# Editing a minibinder against a DUF892 family protein

The binder covers a largely helical surface of a DUF892 family protein from a Bacteroidales bacterium, where nonpolar patches lie among acidic side chains, next to a loop at the end of the chain. Every structure and outcome described here is computed rather than measured.

Target: MTTITTLADLFNSEFKNLYALEKECTEIFEAVQSVIEDADIKLIAVELTKDASTQLELLQEALRSKEINPGNTTDSVAQEMIENLKEISSQKIPQEVKDEGILGSFNRLNYYRMACYENAYELAKKLEYDDLINLLYYDLEA

Starting binder: LVKQLLKQIYRNLTFRYLDPVGDTPEARELERQADEVMRRYKAGEISAIEALKEMAELSERAERALARAEAARQ

Here is the predicted structure of the unmutated complex.
């Protein structure tokens, strides 16, 4: 259990969590592409994979440059969502139902990713970590 | 989902790929085309999934443009 007593501590915890999240998201978004038959849902999986993998690379470099060791950080909320996605992907059910279930899991995971980025972005702004703003910014307006 | 992903791809296209390329005719044209896709989507002229398809293609072109620019600097 990490003791968090400052905003910088909280940011470091959230930043390490983003790394763990993107590592697992990149893996699952890529792995399920072969399970999907709907062309539009497959395109969504491909683009999610690209977005997550791009962010993972940038997070890895940012962690290295600031000499932050992510250690064994995990995101238990994301892991449960990923397990649910794996479960529906493996079920022997009509393909249309499976594809739609996968799409629903993408929706939940991607909005979770965006929420994590929003929290980290707002903390980075408060801490005046200007070099991280572009890495963390996503347009979340409706 | 698709609307948010469209914005995510647009961000990658502009901030991740085209900004590092710099001010070139190719980068300006790719940015213009990406802005036009967003305009058409916001005006209701194309669906979100149609916009996603177009933006994904532009993003690939921008990524390749960055790769060429980085290779030329080495």

The binder's first helix runs past target I44, L48, D51 and N110 and meets the terminal loop, Y137 to A142. Its third helix faces target D40, L43, E47 and K50. All edits are to the binder, and each candidate is made from and compared with the current lead, initially the starting design.

## E to R at position 70

What does reversing this charge in the third helix do?

Prediction: The candidate binds more tightly and becomes the current lead. Neither side chain makes steady contact with the target. Elsewhere, binder Q4 gains a hydrogen bond to target N110 and packing against Y138, while other contacts lapse. A better charge match to the acidic target is possible, but no direct contact explains the gain.

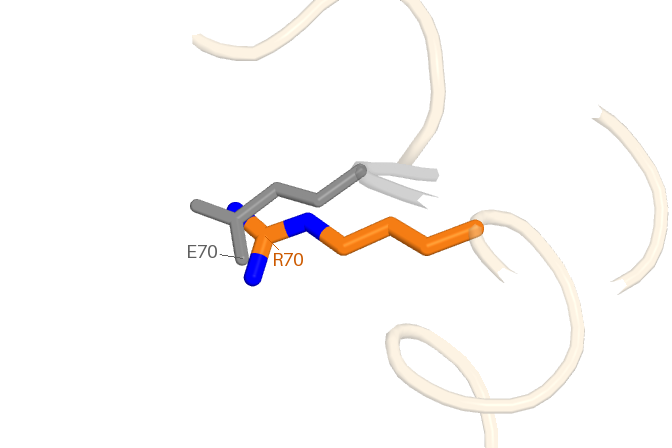
E to R at position 70, with the old side chain gray and the new one orange; target residues, blue in these close-ups, are too distant to appear. Here and below, any dashes link polar atoms that lie close in one sampled model; a bond that most other predictions lack is treated as absent in the text.

## K to F at position 7

How does an aromatic ring fare at this first-helix position?

Prediction: Binding is diminished. K7 forms a salt bridge with target D139 and a hydrogen bond to the E141 backbone. The ring can make neither and finds no steady partner, and the binder shifts.

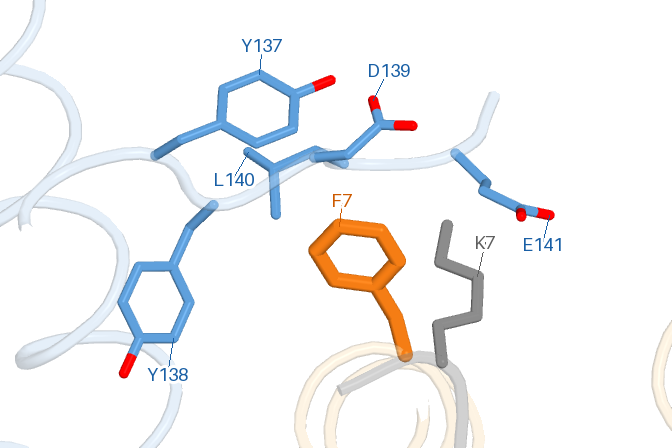
K to F at position 7, beside target Y137 to E141.

## Q to N at position 4, K to F at position 7, Q to R at position 8

What happens when these first-helix edits are combined?

Prediction: Binding is about unchanged, and the current lead stays. Binder N4 keeps the hydrogen bond to target N110 but loses Y138, and F7 again lacks a partner. Binder R8 forms a salt bridge with target D51, though near the like-charged R113. Gains and losses may cancel.

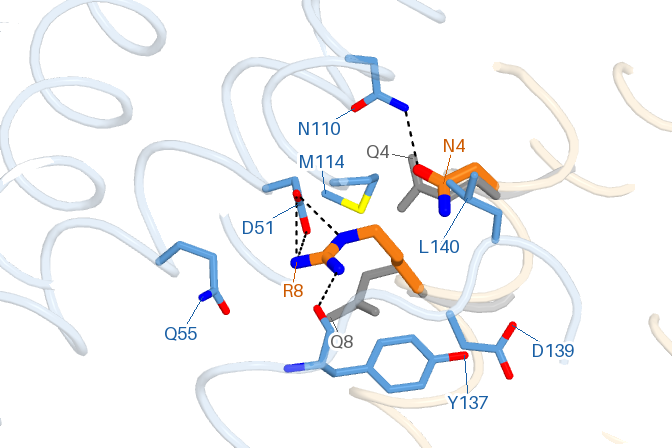
Q to N at position 4 and Q to R at position 8, with target D51, N110, M114 and Y137.

## Q to R at position 8

What does this arginine do alone?

Prediction: The candidate comes out behind. Like Q8, R8 rests against target Y138, and it adds a salt bridge to D51 and a hydrogen bond to Q55. However, binder K3, Q4 and K7 each lose contact with part of the target's terminal loop, which may outweigh the additions.

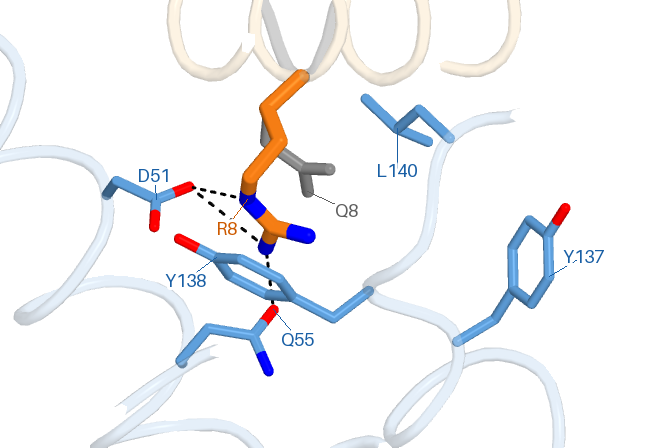
Q to R at position 8, among target D51, Q55, Y138 and L140.

## K to E at position 3

How does a charge reversal early in the first helix play out?

Prediction: The candidate binds more weakly. K3 lies against the target's last residue, A142, and hydrogen-bonds to its backbone. Glutamate holds no steady contact and the binder moves, plausibly because the acidic chain end repels it.

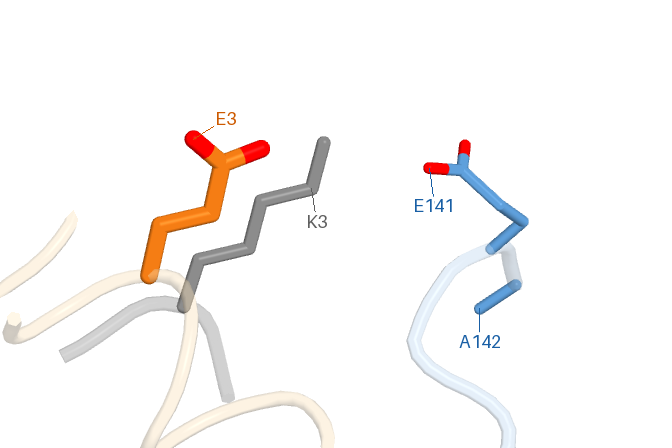
K to E at position 3, near target E141 and A142.

## L to I at position 1, K to W at position 7, A to H at position 56

What follows from editing the binder's tip and both contacting helices?

Prediction: Together these edits diminish binding. Binder I1 exchanges target L48 for N107, and W7 only grazes D139, without lysine's salt bridge. Binder H56 gains a hydrogen bond to target E47, but the binder shifts. No single edit can be blamed.

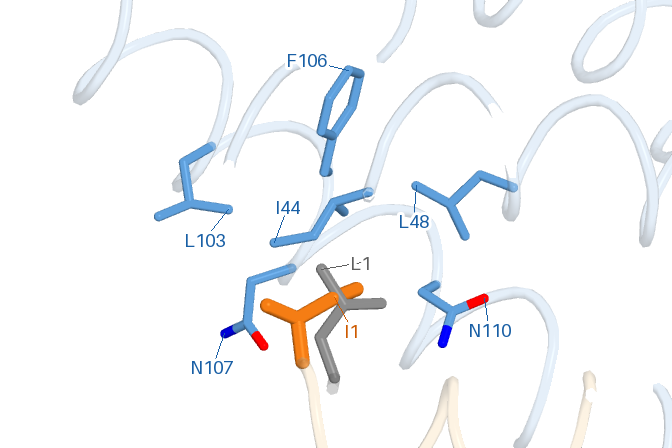
L to I at position 1, with target I44, L48, F106, N107 and N110.

## L to F at position 52

What is the effect of a larger nonpolar residue in the third helix?

Prediction: This edit diminishes binding. L52 touches target L43, while F52 also reaches I44 and E47. Meanwhile, binder L1 loses target L48, V2 loses I44, and K3 loses its bond to A142. The ring may crowd the start of the first helix.

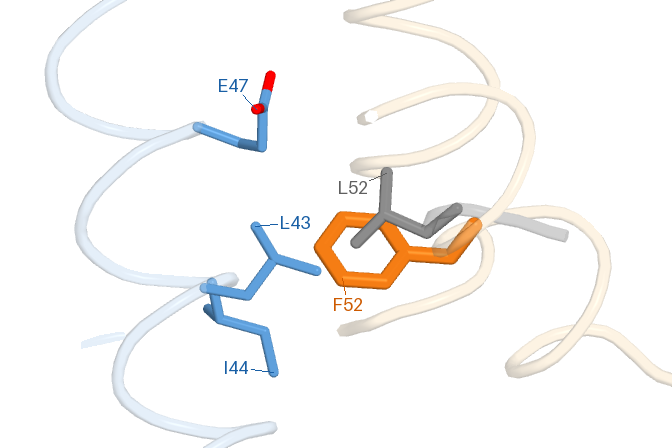
L to F at position 52, against target L43, I44 and E47.

## S to N at position 59

Does a longer polar side chain matter here in the third helix?

Prediction: The candidate comes out level with the current lead, which is retained. Neither residue touches the target steadily, consistent with a position outside the interface.

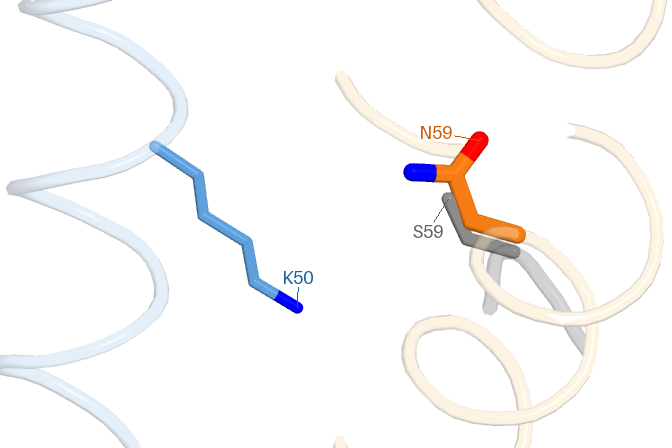
S to N at position 59, near target K50.

## Q to R at position 8, L to V at position 13

How does the arginine fare with a smaller residue farther along its helix?

Prediction: The pair binds more weakly. Position 13 has no steady target contact either way. Binder R8 again pairs with target D51 and Q55, while binder K3 and Q4 lose their holds on A142 and Y138, much as with arginine alone.

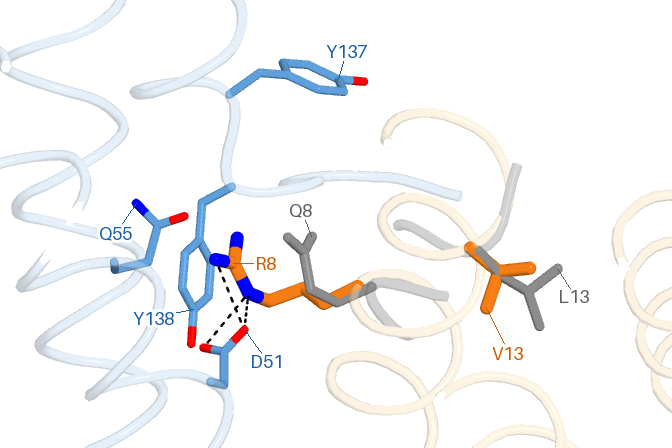
Q to R at position 8 and L to V at position 13, with target D51, Q55 and Y138.

## Q to L at position 4, S to Q at position 59, E to R at position 60

What comes of changing these polar and charged residues?

Prediction: The combination falls behind. Binder L4 still meets target M114 and Y138 but cannot hydrogen-bond to N110. Binder Q59 only brushes the target, and R60 replaces the salt bridge to target K50 with a like charge. Either lost polar contact could contribute.

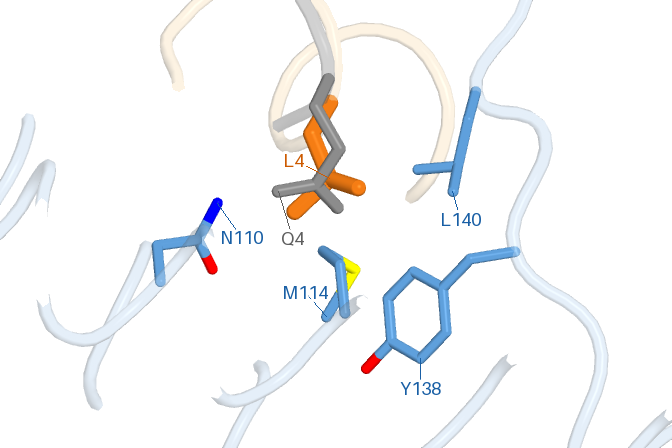
Q to L at position 4, beside target N110, M114 and Y138.

## L to M at position 1, I to M at position 49, E to D at position 60

What do two methionines and a shorter acid do?

Prediction: They boost binding, and all three edits pass into the current lead. Binder M1 keeps target I44, L48, F106 and N110 and adds N107. Binder M49 still covers target D40 and I44, and D60 preserves the K50 salt bridge. Binder K53 also gains a bridge to target D40. Flexible methionine may fit these surfaces better, though the edits' separate effects are unknown.

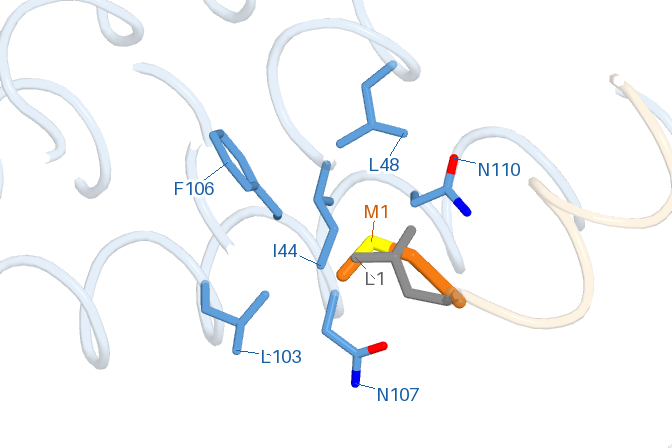
L to M at position 1, among target I44, L48, F106, N107 and N110.

## Q to N at position 4, Q to R at position 8, E to P at position 57

How do these first-helix edits fare alongside a third-helix proline?

Prediction: The candidate binds more weakly. Binder N4 loses target Y138, R8 bridges to D51, and M1 slips off L48. Position 57 has no steady target contact before or after, but proline could disturb its helix.

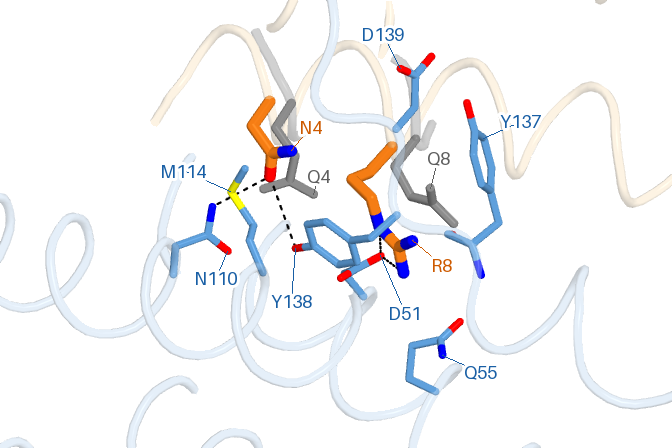
Q to N at position 4 and Q to R at position 8, near target D51, Q55, N110 and Y138.

## Q to N at position 8, M to L at position 49, A to P at position 56

What results from a shorter amide, a leucine and a proline?

Prediction: The candidate comes out far behind. Binder N8 only skims target Y138, L49 loses I44, and R11 loses its bond to the Y137 backbone. Binder P56 still touches target E47, but proline lacks the backbone hydrogen a helix needs, so strain may add to these losses.

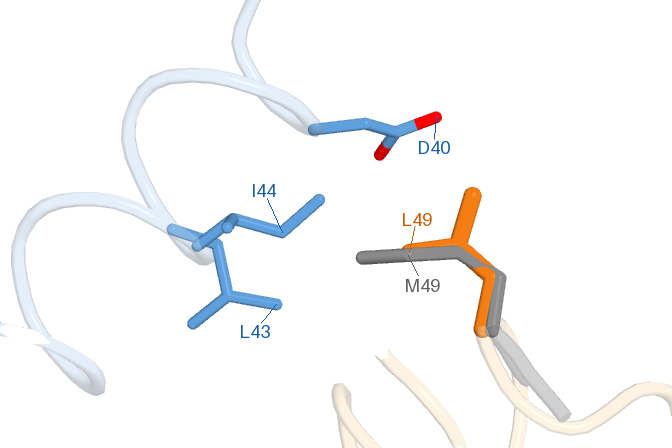
M to L at position 49, beside target D40, L43 and I44.

## L to Y at position 5, L to F at position 52

How does the interface respond to an aromatic ring on each contacting helix?

Prediction: Binding is diminished. Binder Y5 leaves target E47 and hydrogen-bonds to N107, while F52 spreads across L43, I44 and E47. The binder shifts, and its M1 loses target I44, L48 and F106, suggesting that the rings displace the tip.

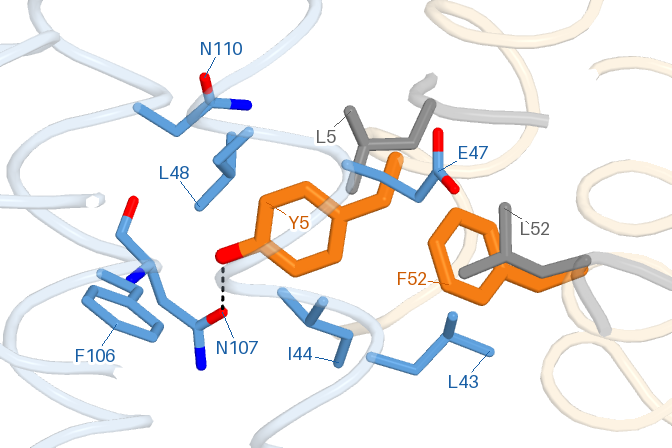
L to Y at position 5 and L to F at position 52, with target L43, I44, E47, L48 and N107.

## L to K at position 5, K to R at position 53

What do these basic side chains do on an acid-rich surface?

Prediction: The candidate binds much more weakly. Binder R53 keeps lysine's contacts with target D40 and L43. Binder K5 gains a salt bridge to target D51 but sits near the positive R113, and binder K7 loses D139. Placing a charge against nonpolar target L48 is the likelier cost, although it is not tested alone.

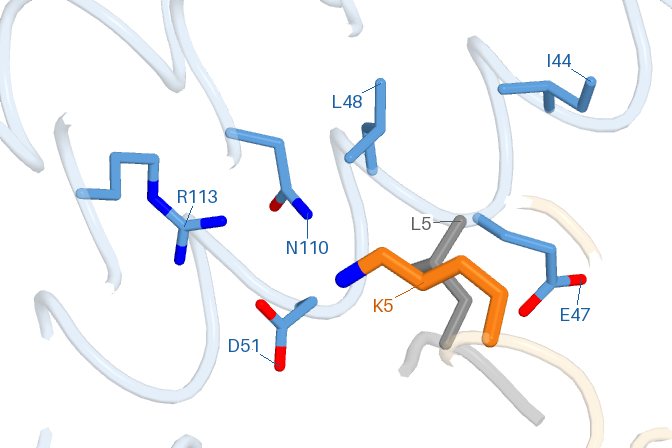
L to K at position 5, among target L48, D51 and R113.

## M to G at position 1, Q to F at position 4, D to L at position 60

What happens with glycine at the tip and nonpolar residues in both helices?

Prediction: Binding drops sharply. Without a side chain, binder G1 gives up target I44, L48 and F106. Binder F4 packs broadly but cannot hydrogen-bond to target N110, and L60 abandons the K50 salt bridge. Each loss may play a part.

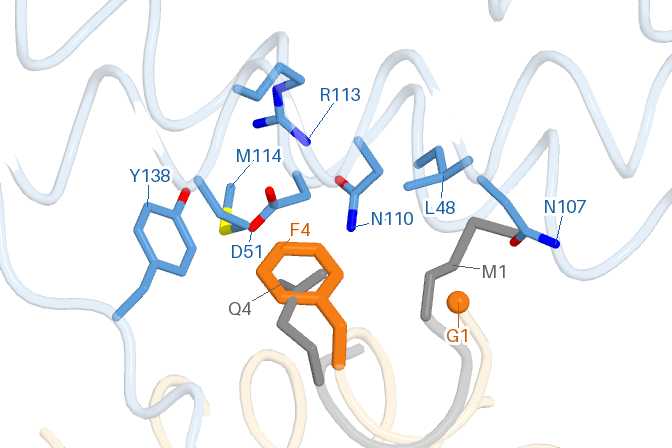
M to G at position 1 and Q to F at position 4, with target L48, N107, N110, M114 and Y138.

## Q to A at position 8, K to W at position 53

What follows from shrinking one side chain and enlarging another?

Prediction: The candidate comes out ahead and becomes the current lead. Binder A8 keeps the contact with target Y138, and alanine suits a helix. Binder W53 trades the salt bridge to target D40 for a hydrogen bond, keeps L43 and extends to A39. Binder L5 and L52 also regain target I44 and L43, respectively. Better nonpolar packing may explain the gain, but neither edit is isolated.

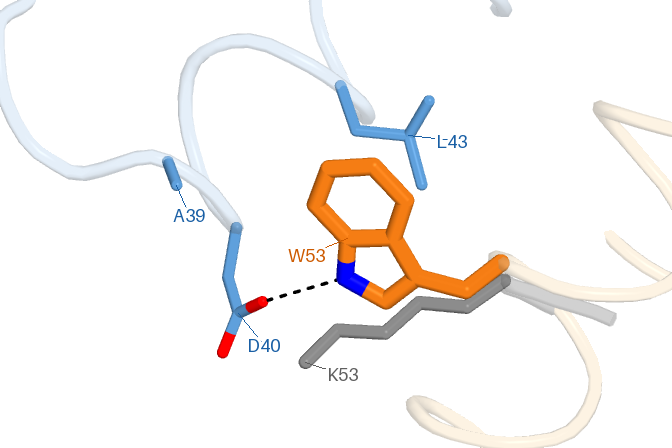
K to W at position 53, against target A39, D40 and L43.

## The resulting design

This last candidate is the best overall and is predicted to bind far more tightly than the starting design. It carries the edits to M1, A8, M49, W53, D60 and R70.

Final binder: MVKQLLKAIYRNLTFRYLDPVGDTPEARELERQADEVMRRYKAGEISAMEALWEMAELSDRAERALARARAARQ

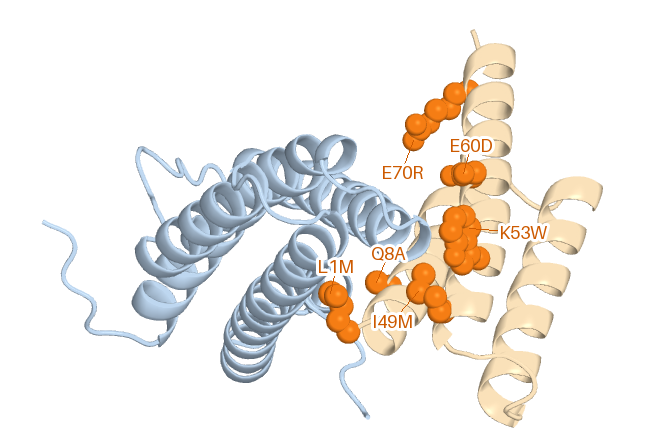
The final complex, with the target pale blue, the binder pale orange and the changed side chains as orange spheres.

## What this target wants from a binder

The predictions favor nonpolar cover of target L43, I44, L48 and F106, supplied by binder M1, L5, M49, L52 and W53. Small A8 and A56 sit against target Y138 and E47.

Around that packing, they favor lysines at binder positions 3 and 7 for the target's acidic tail, glutamine at 4 for target N110, and an acid at 60 for target K50. Binder R11, N12 and R16, never edited, hydrogen-bond to the target's Y137 backbone, D51 and Q55, respectively. Arginine at 70 is favored without a direct contact.

The predictions argue against an acid at position 3 and phenylalanine at 52. Aromatics at 7 and arginine at 8 never put a candidate ahead. Glycine at 1, lysine or tyrosine at 5, and third-helix prolines appear only in combinations that fall behind, so the case against each is less certain. An added contact is worth weighing against those it displaces.